# Fitting a minibinder to a plant KH domain

A methionine, with its flexible, greasy side chain, sits on a helix at the heart of this site, near a glycine-rich loop and a strand. The target is a K Homology domain-containing protein from Pentapetalae, and the binder is a helical miniprotein of 81 residues. All structures and binding effects here are calculated, and only experiments could confirm them.

Target: MFHSVHEEAGTTVTIGVSDEHIGLVLGRGGRNIMEITQMTGARIKISDRGDFMSGTTDRKVTITGSQRAIQQAETMIKQKVDSASERDTE

Starting binder: NNEEEEEDADDDTREFAEIVREYVSTPRKFIKILGITSPAAKREVFEYSMEHLRNYAQDSGFPDELIAAMVRRYERRFLAQ

Computed backbone of the complex, before any changes:
Amino acid sequence: MFHSVHEEAGTTVTIGVSDEHIGLVLGRGGRNIMEITQMTGARIKISDRGDFMSGTTDRKVTITGSQRAIQQAETMIKQKVDSASERDTE
Amino acid sequence: NNEEEEEDADDDTREFAEIVREYVSTPRKFIKILGITSPAAKREVFEYSMEHLRNYAQDSGFPDELIAAMVRRYERRFLAQ
Repeated sequence: MFHSVHEEAGTTVTIGVSDEHIGLVLGRGGRNIMEITQMTGARIKISDRGDFMSGTTDRKVTITGSQRAIQQAETMIKQKVDSASERDTE
Repeated sequence: NNEEEEEDADDDTREFAEIVREYVSTPRKFIKILGITSPAAKREVFEYSMEHLRNYAQDSGFPDELIAAMVRRYERRFLAQ
């Protein structure tokens, strides 16, 4: 009867993403984060404003899925952040 | 880096409305690509998108009142099925 697009099964991993880069992970209209979800099958939750990894200003990004899905999601997240950094090379 | 001034009165409101529209169209594309037909499954995709819209709005510094209105409008239109 009910069916989930993505089940919260398997492993959950929390990584830190710089608070200033969260917008890049989301992308306009959520397109980046939806793309990552579609391509990997992982579900991605971003913590509320001010909810940081211990001792840092990195936002908590919780990734749920198979180990492979999580690795792929982490890679794609990093790519979104790194692409913005490369644009600033002058 | 030379920054241009953004002094148009309704820029934030206009940008916000456009962003909300994109947070509607994106899950529709996702639903179509994955072939989702169940109303419950569609609702789940829209709920996922709404969480991210809220995150984006909070992080962009939009007024709480605008965020609340946006979320409520999204819920009413897409989660009440």

That methionine is the target's Met34. Each candidate makes substitutions in the best binder so far, the parent, and is compared with it.

## Alanine in place of Glu5

Problem: The binder's Glu5 lies in a loop, with no lasting target contact. Can replacing it matter?

Solution: Computed binding goes up, and this candidate becomes the parent. Ala5 makes no lasting contact either. Elsewhere, packing appears against the target's Phe2 and Arg28, while a hydrogen bond to its Gly29 and packing on its Leu26 disappear. Nothing local explains the gain.

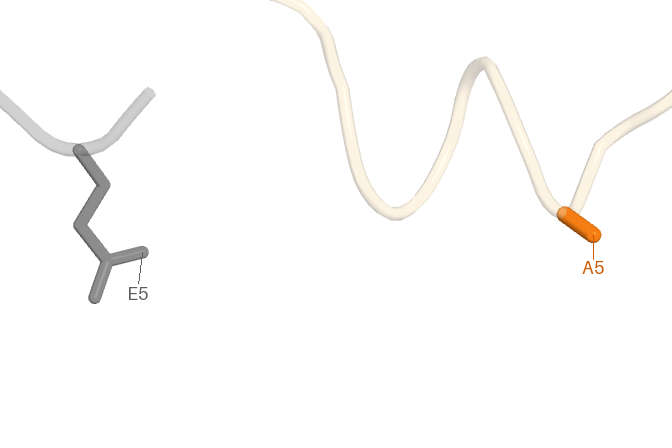
Alanine in place of Glu5, with the old side chain gray, the new one orange, and no target residue (blue in these close-ups) near enough to draw. Dashes in these pictures mark polar contacts in a single prediction; the description keeps to bonds found in a majority of the models.

## Tryptophan in place of His52, glutamine in place of Asp59

Problem: His52 rests on the target's Ile33 and hydrogen-bonds to its Ile44 backbone. Asp59 touches the target's Ile22 and pairs with its Arg59, close to its like-charged Asp19. What do a larger ring and a neutral amide bring?

Solution: The candidate is predicted to bind far more weakly, with no reliable placement on the target. Crowding by tryptophan or the loss of the acid could be responsible.

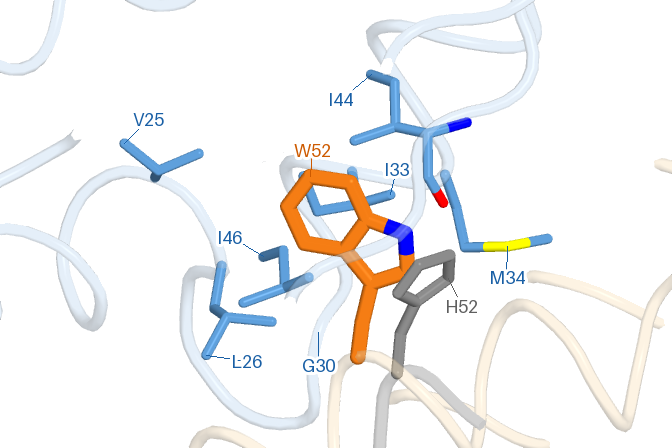
Tryptophan in place of His52, overlaid on the parent's pose near target Leu26, Ile33 and Ile44.

## Leucine in place of Ile33, arginine in place of Leu34

Problem: On the binder's first helix, Ile33 lies against the target's Gln38, which Leu34 only grazes. Will the pair help or hurt?

Solution: It comes out far ahead in the prediction, and both substitutions are kept. Leu33 brushes the target's Gln38, and Arg34 its Thr37 and Gln38. The Gly29 hydrogen bond and Leu26 packing return, while some packing on the target's Phe2 and Arg28 goes. Such light direct contacts suggest an indirect benefit.

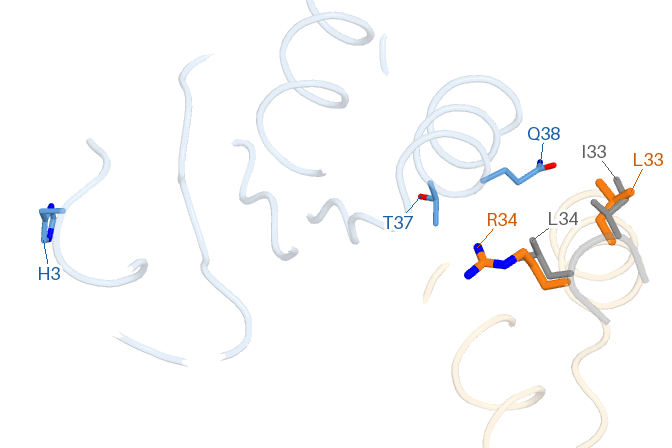
Leucine in place of Ile33 and arginine in place of Leu34, beside target Thr37 and Gln38.

## Leucine in place of Glu18, phenylalanine in place of Tyr23, isoleucine in place of Asn55

Problem: Glu18 skims the target's Arg28. Tyr23 covers its Gly29 and Gly30, hydrogen-bonding to the latter's backbone, while Asn55 touches its Ile46 and bonds to that backbone. Can nonpolar residues do these jobs?

Solution: The trio is predicted to improve binding and is carried forward. Leu18 has no steady partner, Phe23 still covers both glycines, and Ile55 meets the target's Ile46. Packing also grows at the target's Met1 and Phe2. Nonpolar contact may outweigh the lost hydrogen bonds, though no single substitution can claim the credit.

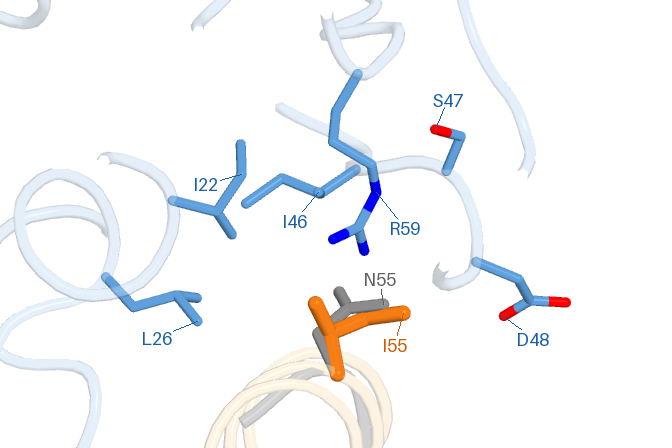
Isoleucine in place of Asn55, among target Ile22, Leu26 and Ile46.

## Aspartate in place of Glu22, methionine in place of Phe23, phenylalanine in place of Leu33

Problem: Glu22 forms a salt bridge with the target's Arg28, Phe23 covers the glycines, and Leu33 brushes its Gln38. Are similar side chains interchangeable here?

Solution: Computed binding goes down sharply. Phe33 packs against the target's Gln38, but Asp22 loses the bridge and Met23 retains only Gly29. A shorter acid and a missing ring may loosen the hold on this loop.

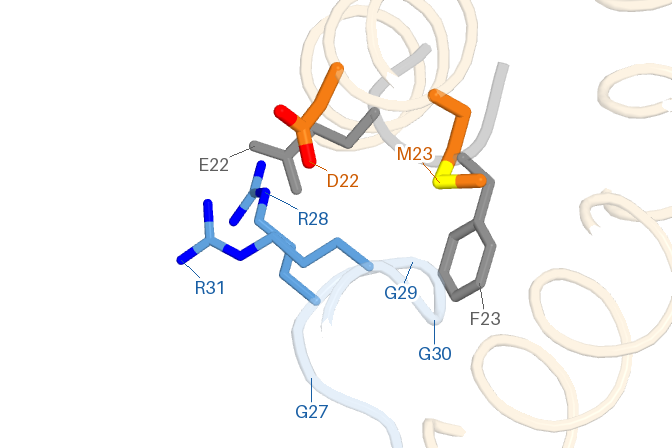
Aspartate in place of Glu22 and methionine in place of Phe23, along target Arg28 to Arg31.

## Threonine in place of Ile55

Problem: Ile55, on the binder's second helix, leans on the target's Ile46. Will another branched residue serve?

Solution: This candidate is predicted to bind more weakly. Thr55 keeps that contact, but the binder's Arg54 loses its salt bridge to the target's Asp48, and Gln58 a hydrogen bond to the target's Arg49. Isoleucine's larger nonpolar surface probably steadies this stretch.

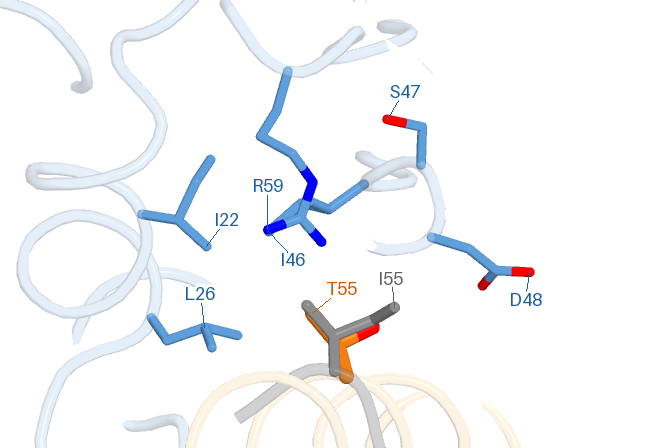
Threonine in place of Ile55, near target Ile46 and Asp48.

## Arginine in place of Thr26, lysine in place of Arg34, glutamine in place of Glu44

Problem: Thr26 hydrogen-bonds to the target's Gly29 backbone and touches its Met34. Arg34 grazes the target's Val5 and Gln38, and Glu44 meets its Met1. How does a more positive binder fare?

Solution: It comes out behind in the prediction. Lys34 reaches the target's Gln38 and Gln44 its Phe2. Arg26 lies against the target's Arg31 and Met34 without the hydrogen bond, so that loss or charge repulsion may contribute.

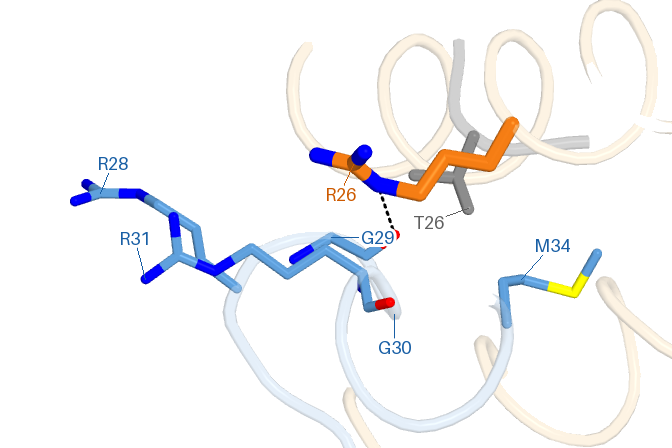
Arginine in place of Thr26, near target Gly29, Arg31 and Met34.

## Leucine in place of Phe30, methionine in place of Ser49, arginine in place of Ala69

Problem: Phe30 sits on the target's Met34 and Gln38, while Ser49 and Ala69 have no steady target partners. What happens when all three change?

Solution: The combination is predicted to be very damaging. Leu30 keeps both contacts, Met49 meets the target's Gly30 and Met34, and Arg69 finds nothing. The binder shifts, and Gln58 loses its hydrogen bonds to the target's Arg49. Added bulk at position 49 might be displacing it.

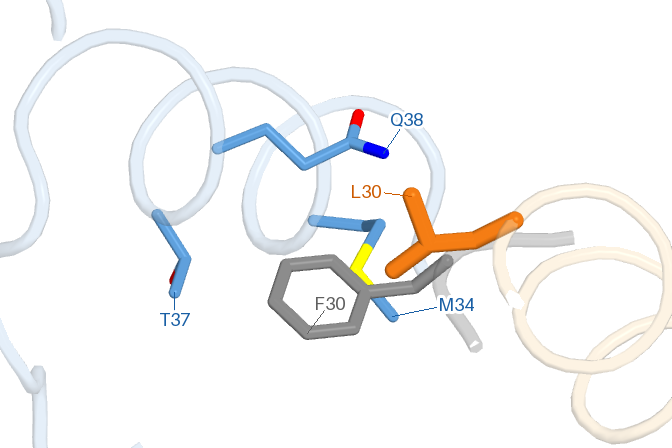
Leucine in place of Phe30, facing target Met34, Thr37 and Gln38.

## Leucine in place of Phe30

Problem: What does this substitution do by itself, where the ring meets the target's Met34 and Gln38?

Solution: It is predicted to be tolerated, with about the same binding, and the parent stays. Leu30 holds both contacts, although some packing on the target's Met1 and Phe2 lapses. A sizeable hydrophobic side chain seems sufficient, which casts suspicion on the previous candidate's other substitutions.

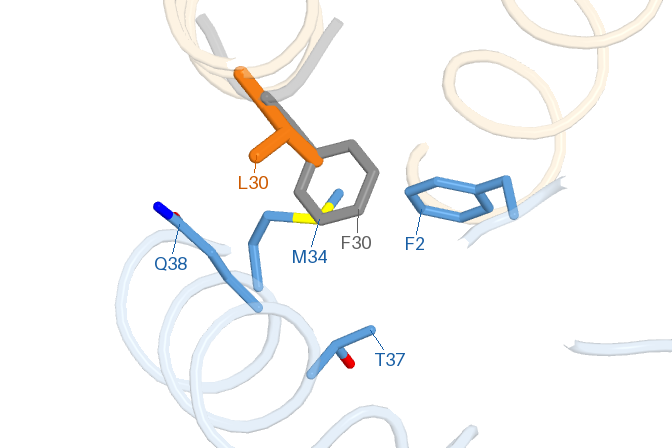
Leucine in place of Phe30, with target Phe2, Met34 and Gln38.

## Glutamate in place of Asp59

Problem: The binder's Asp59 pairs with the target's Arg59 beside its Asp19. Does the acid's length matter?

Solution: Computed binding hardly moves, so aspartate remains. Glu59 preserves the salt bridge and adds contact with the target's Ile22, but is still near its Asp19. Both acids apparently strike a similar balance of attraction and repulsion.

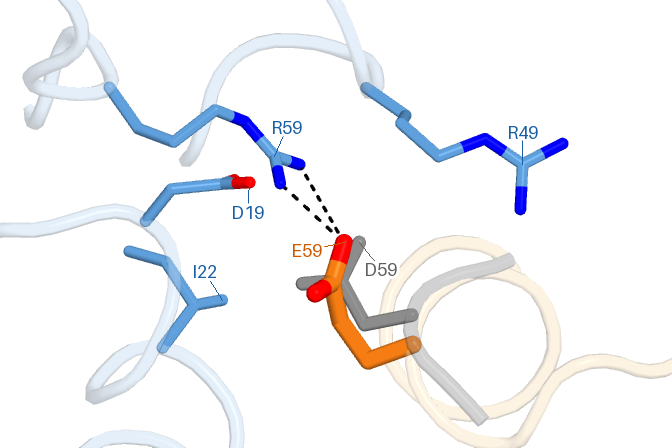
Glutamate in place of Asp59, near target Asp19, Ile22 and Arg59.

## Methionine in place of Ser49, glutamate in place of Asp64

Problem: Neither of these binder residues touches the target consistently. Are they free to vary?

Solution: The candidate falls far behind in the prediction. Glu64 stays clear, while Met49 presses on the target's Met34, and contacts with its Met1, Arg28 and Arg49 are lost. Both candidates carrying Met49 do badly, suggesting too little room there, though it is never tested alone.

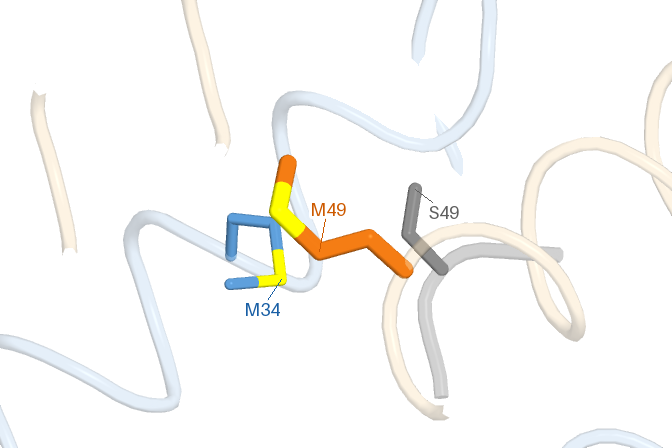
Methionine in place of Ser49, next to target Met34.

## Asparagine in place of Thr26, arginine in place of Phe30, isoleucine in place of Gln58

Problem: Thr26 and Phe30 share the target's Met34. Thr26 also bonds to its Gly29, Phe30 touches its Gln38, and Gln58 hydrogen-bonds with its Arg49. Will different chemistry suit these spots?

Solution: The changes are predicted to impair binding severely. None of the new residues holds a contact, and the binder moves, forming salt bridges from Glu15 to the target's Arg28 and from Glu22 to its Arg31. These apparently cannot repay the lost packing and hydrogen bonds.

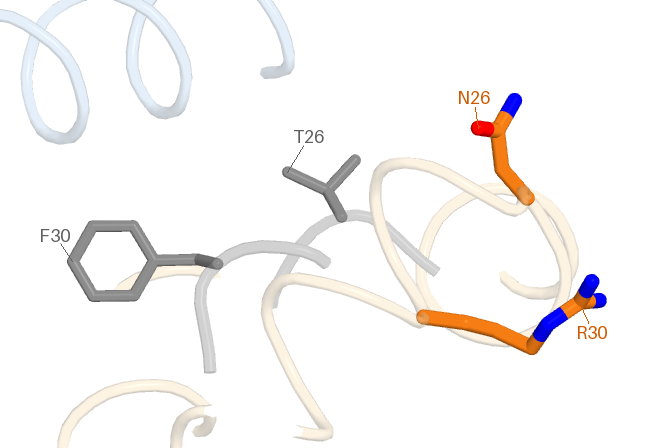
Asparagine in place of Thr26 and arginine in place of Phe30, with the parent overlaid on the new pose and no target residue near enough to draw.

## Aspartate in place of Tyr48

Problem: Tyr48 touches the target's Phe2, Met34, Thr37 and Arg43, hydrogen-bonding to Thr37 and the Ile44 backbone. With an arginine nearby, is an acid useful?

Solution: Computed binding goes down. Asp48 merely skims the target's Met34, Thr37 and Arg43, and the binder's His52 loses its own bond to Ile44. Aspartate is probably too short to span this surface.

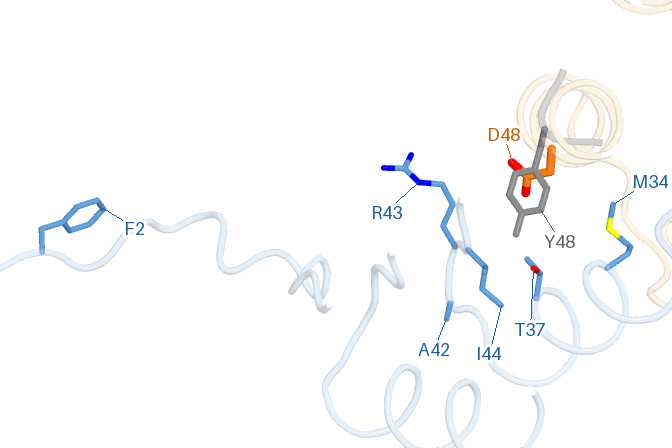
Aspartate in place of Tyr48, facing target Met34, Thr37 and Arg43.

## Glutamine in place of Phe23

Problem: Phe23 lies over the target's Gly29 and Gly30. Would a polar side chain suit their exposed backbone?

Solution: The candidate is predicted to bind much more weakly. Gln23 touches only Gly29, and the binder shifts. Its Arg34 gains hydrogen bonds to the target's Thr37 and Gln38 backbone, but the Gly29 bond and Asp48 bridge go. Glycines, lacking side chains, likely offer a surface best covered by a flat ring.

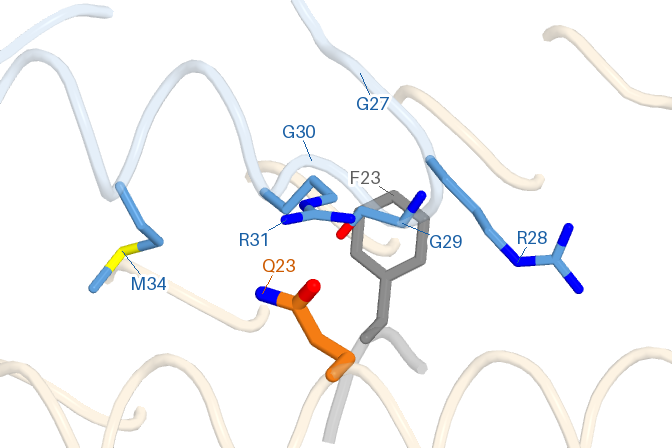
Glutamine in place of Phe23, beside target Gly29 and Gly30.

## Proline in place of Thr26, aspartate in place of Leu33, proline in place of Gln58

Problem: Thr26 engages the target's Gly29 and Met34, Leu33 brushes its Gln38, and Gln58 bonds with its Arg49. How do these helical positions respond?

Solution: Computed binding drops steeply, and no trustworthy pose emerges. Proline lacks a backbone amide hydrogen and may distort both helices, although Asp33 could also contribute.

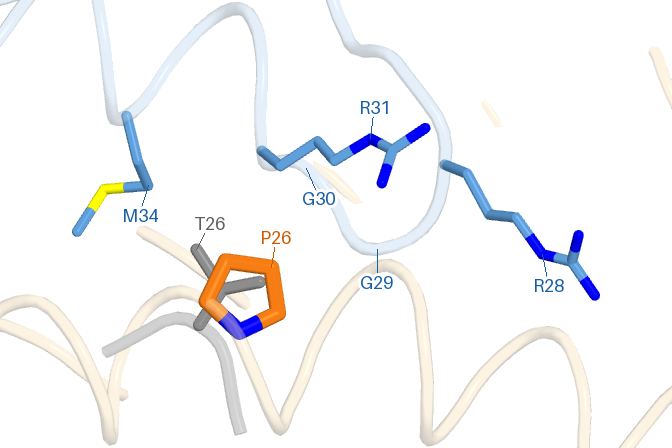
Proline in place of Thr26, overlaid on the parent's pose near target Gly29 and Met34.

## Histidine in place of Tyr48

Problem: Tyr48 stretches across the target's Phe2, Met34, Thr37 and Arg43, bonding to Thr37 and Ile44. Can a smaller polar ring stand in?

Solution: The substitution is predicted to be highly damaging. His48 only grazes the target's Arg43. Like aspartate, it probably lacks tyrosine's reach, though the contacts leave its larger penalty unexplained.

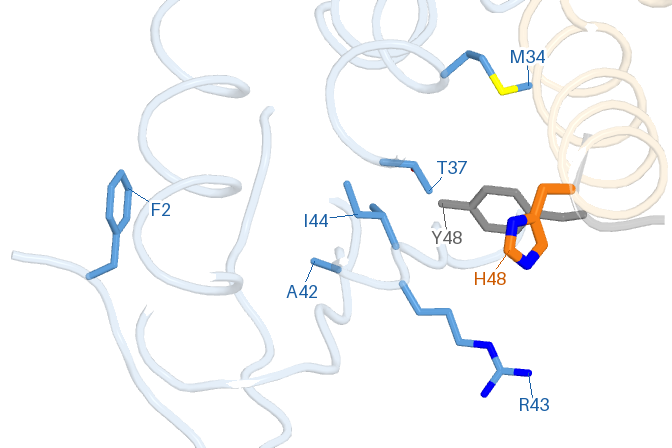
Histidine in place of Tyr48, near target Thr37, Arg43 and Ile44.

## What this target wants

The best design carries Ala5, Leu18, Phe23, Leu33, Arg34 and Ile55. It comes out far ahead of the start in the prediction, with a confidently modelled interface.

Final binder: NNEEAEEDADDDTREFALIVREFVSTPRKFIKLRGITSPAAKREVFEYSMEHLRIYAQDSGFPDELIAAMVRRYERRFLAQ

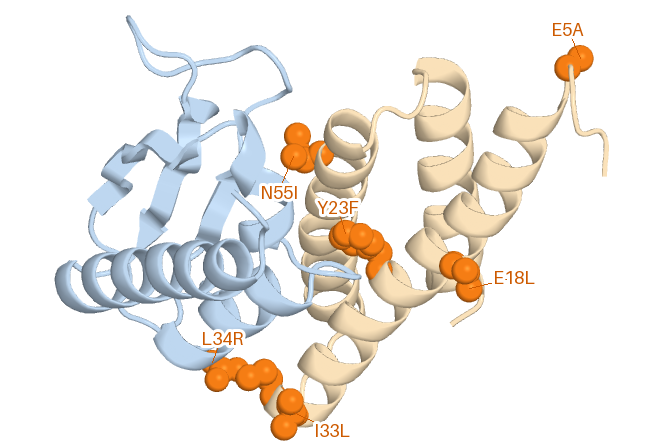
The final complex, with the target pale blue, the binder pale orange and the substituted side chains as orange spheres.

The predictions favor tyrosine at binder position 48, packing on the target's Met34 while hydrogen-bonding to its Thr37 and Ile44. They favor an aromatic ring at 23 over the glycine loop, and isoleucine over threonine at 55 against the target's Ile46. Position 30 accepts phenylalanine or leucine, and 59 either acid.

The binder's Glu22, Thr26, His52 and Gln58 supply polar links and look worth keeping, though they change only alongside other residues. The predictions argue against shorter side chains at 48 and glutamine at 23 and, less directly, against bulk at 49 or 52 and proline in the contacting helices.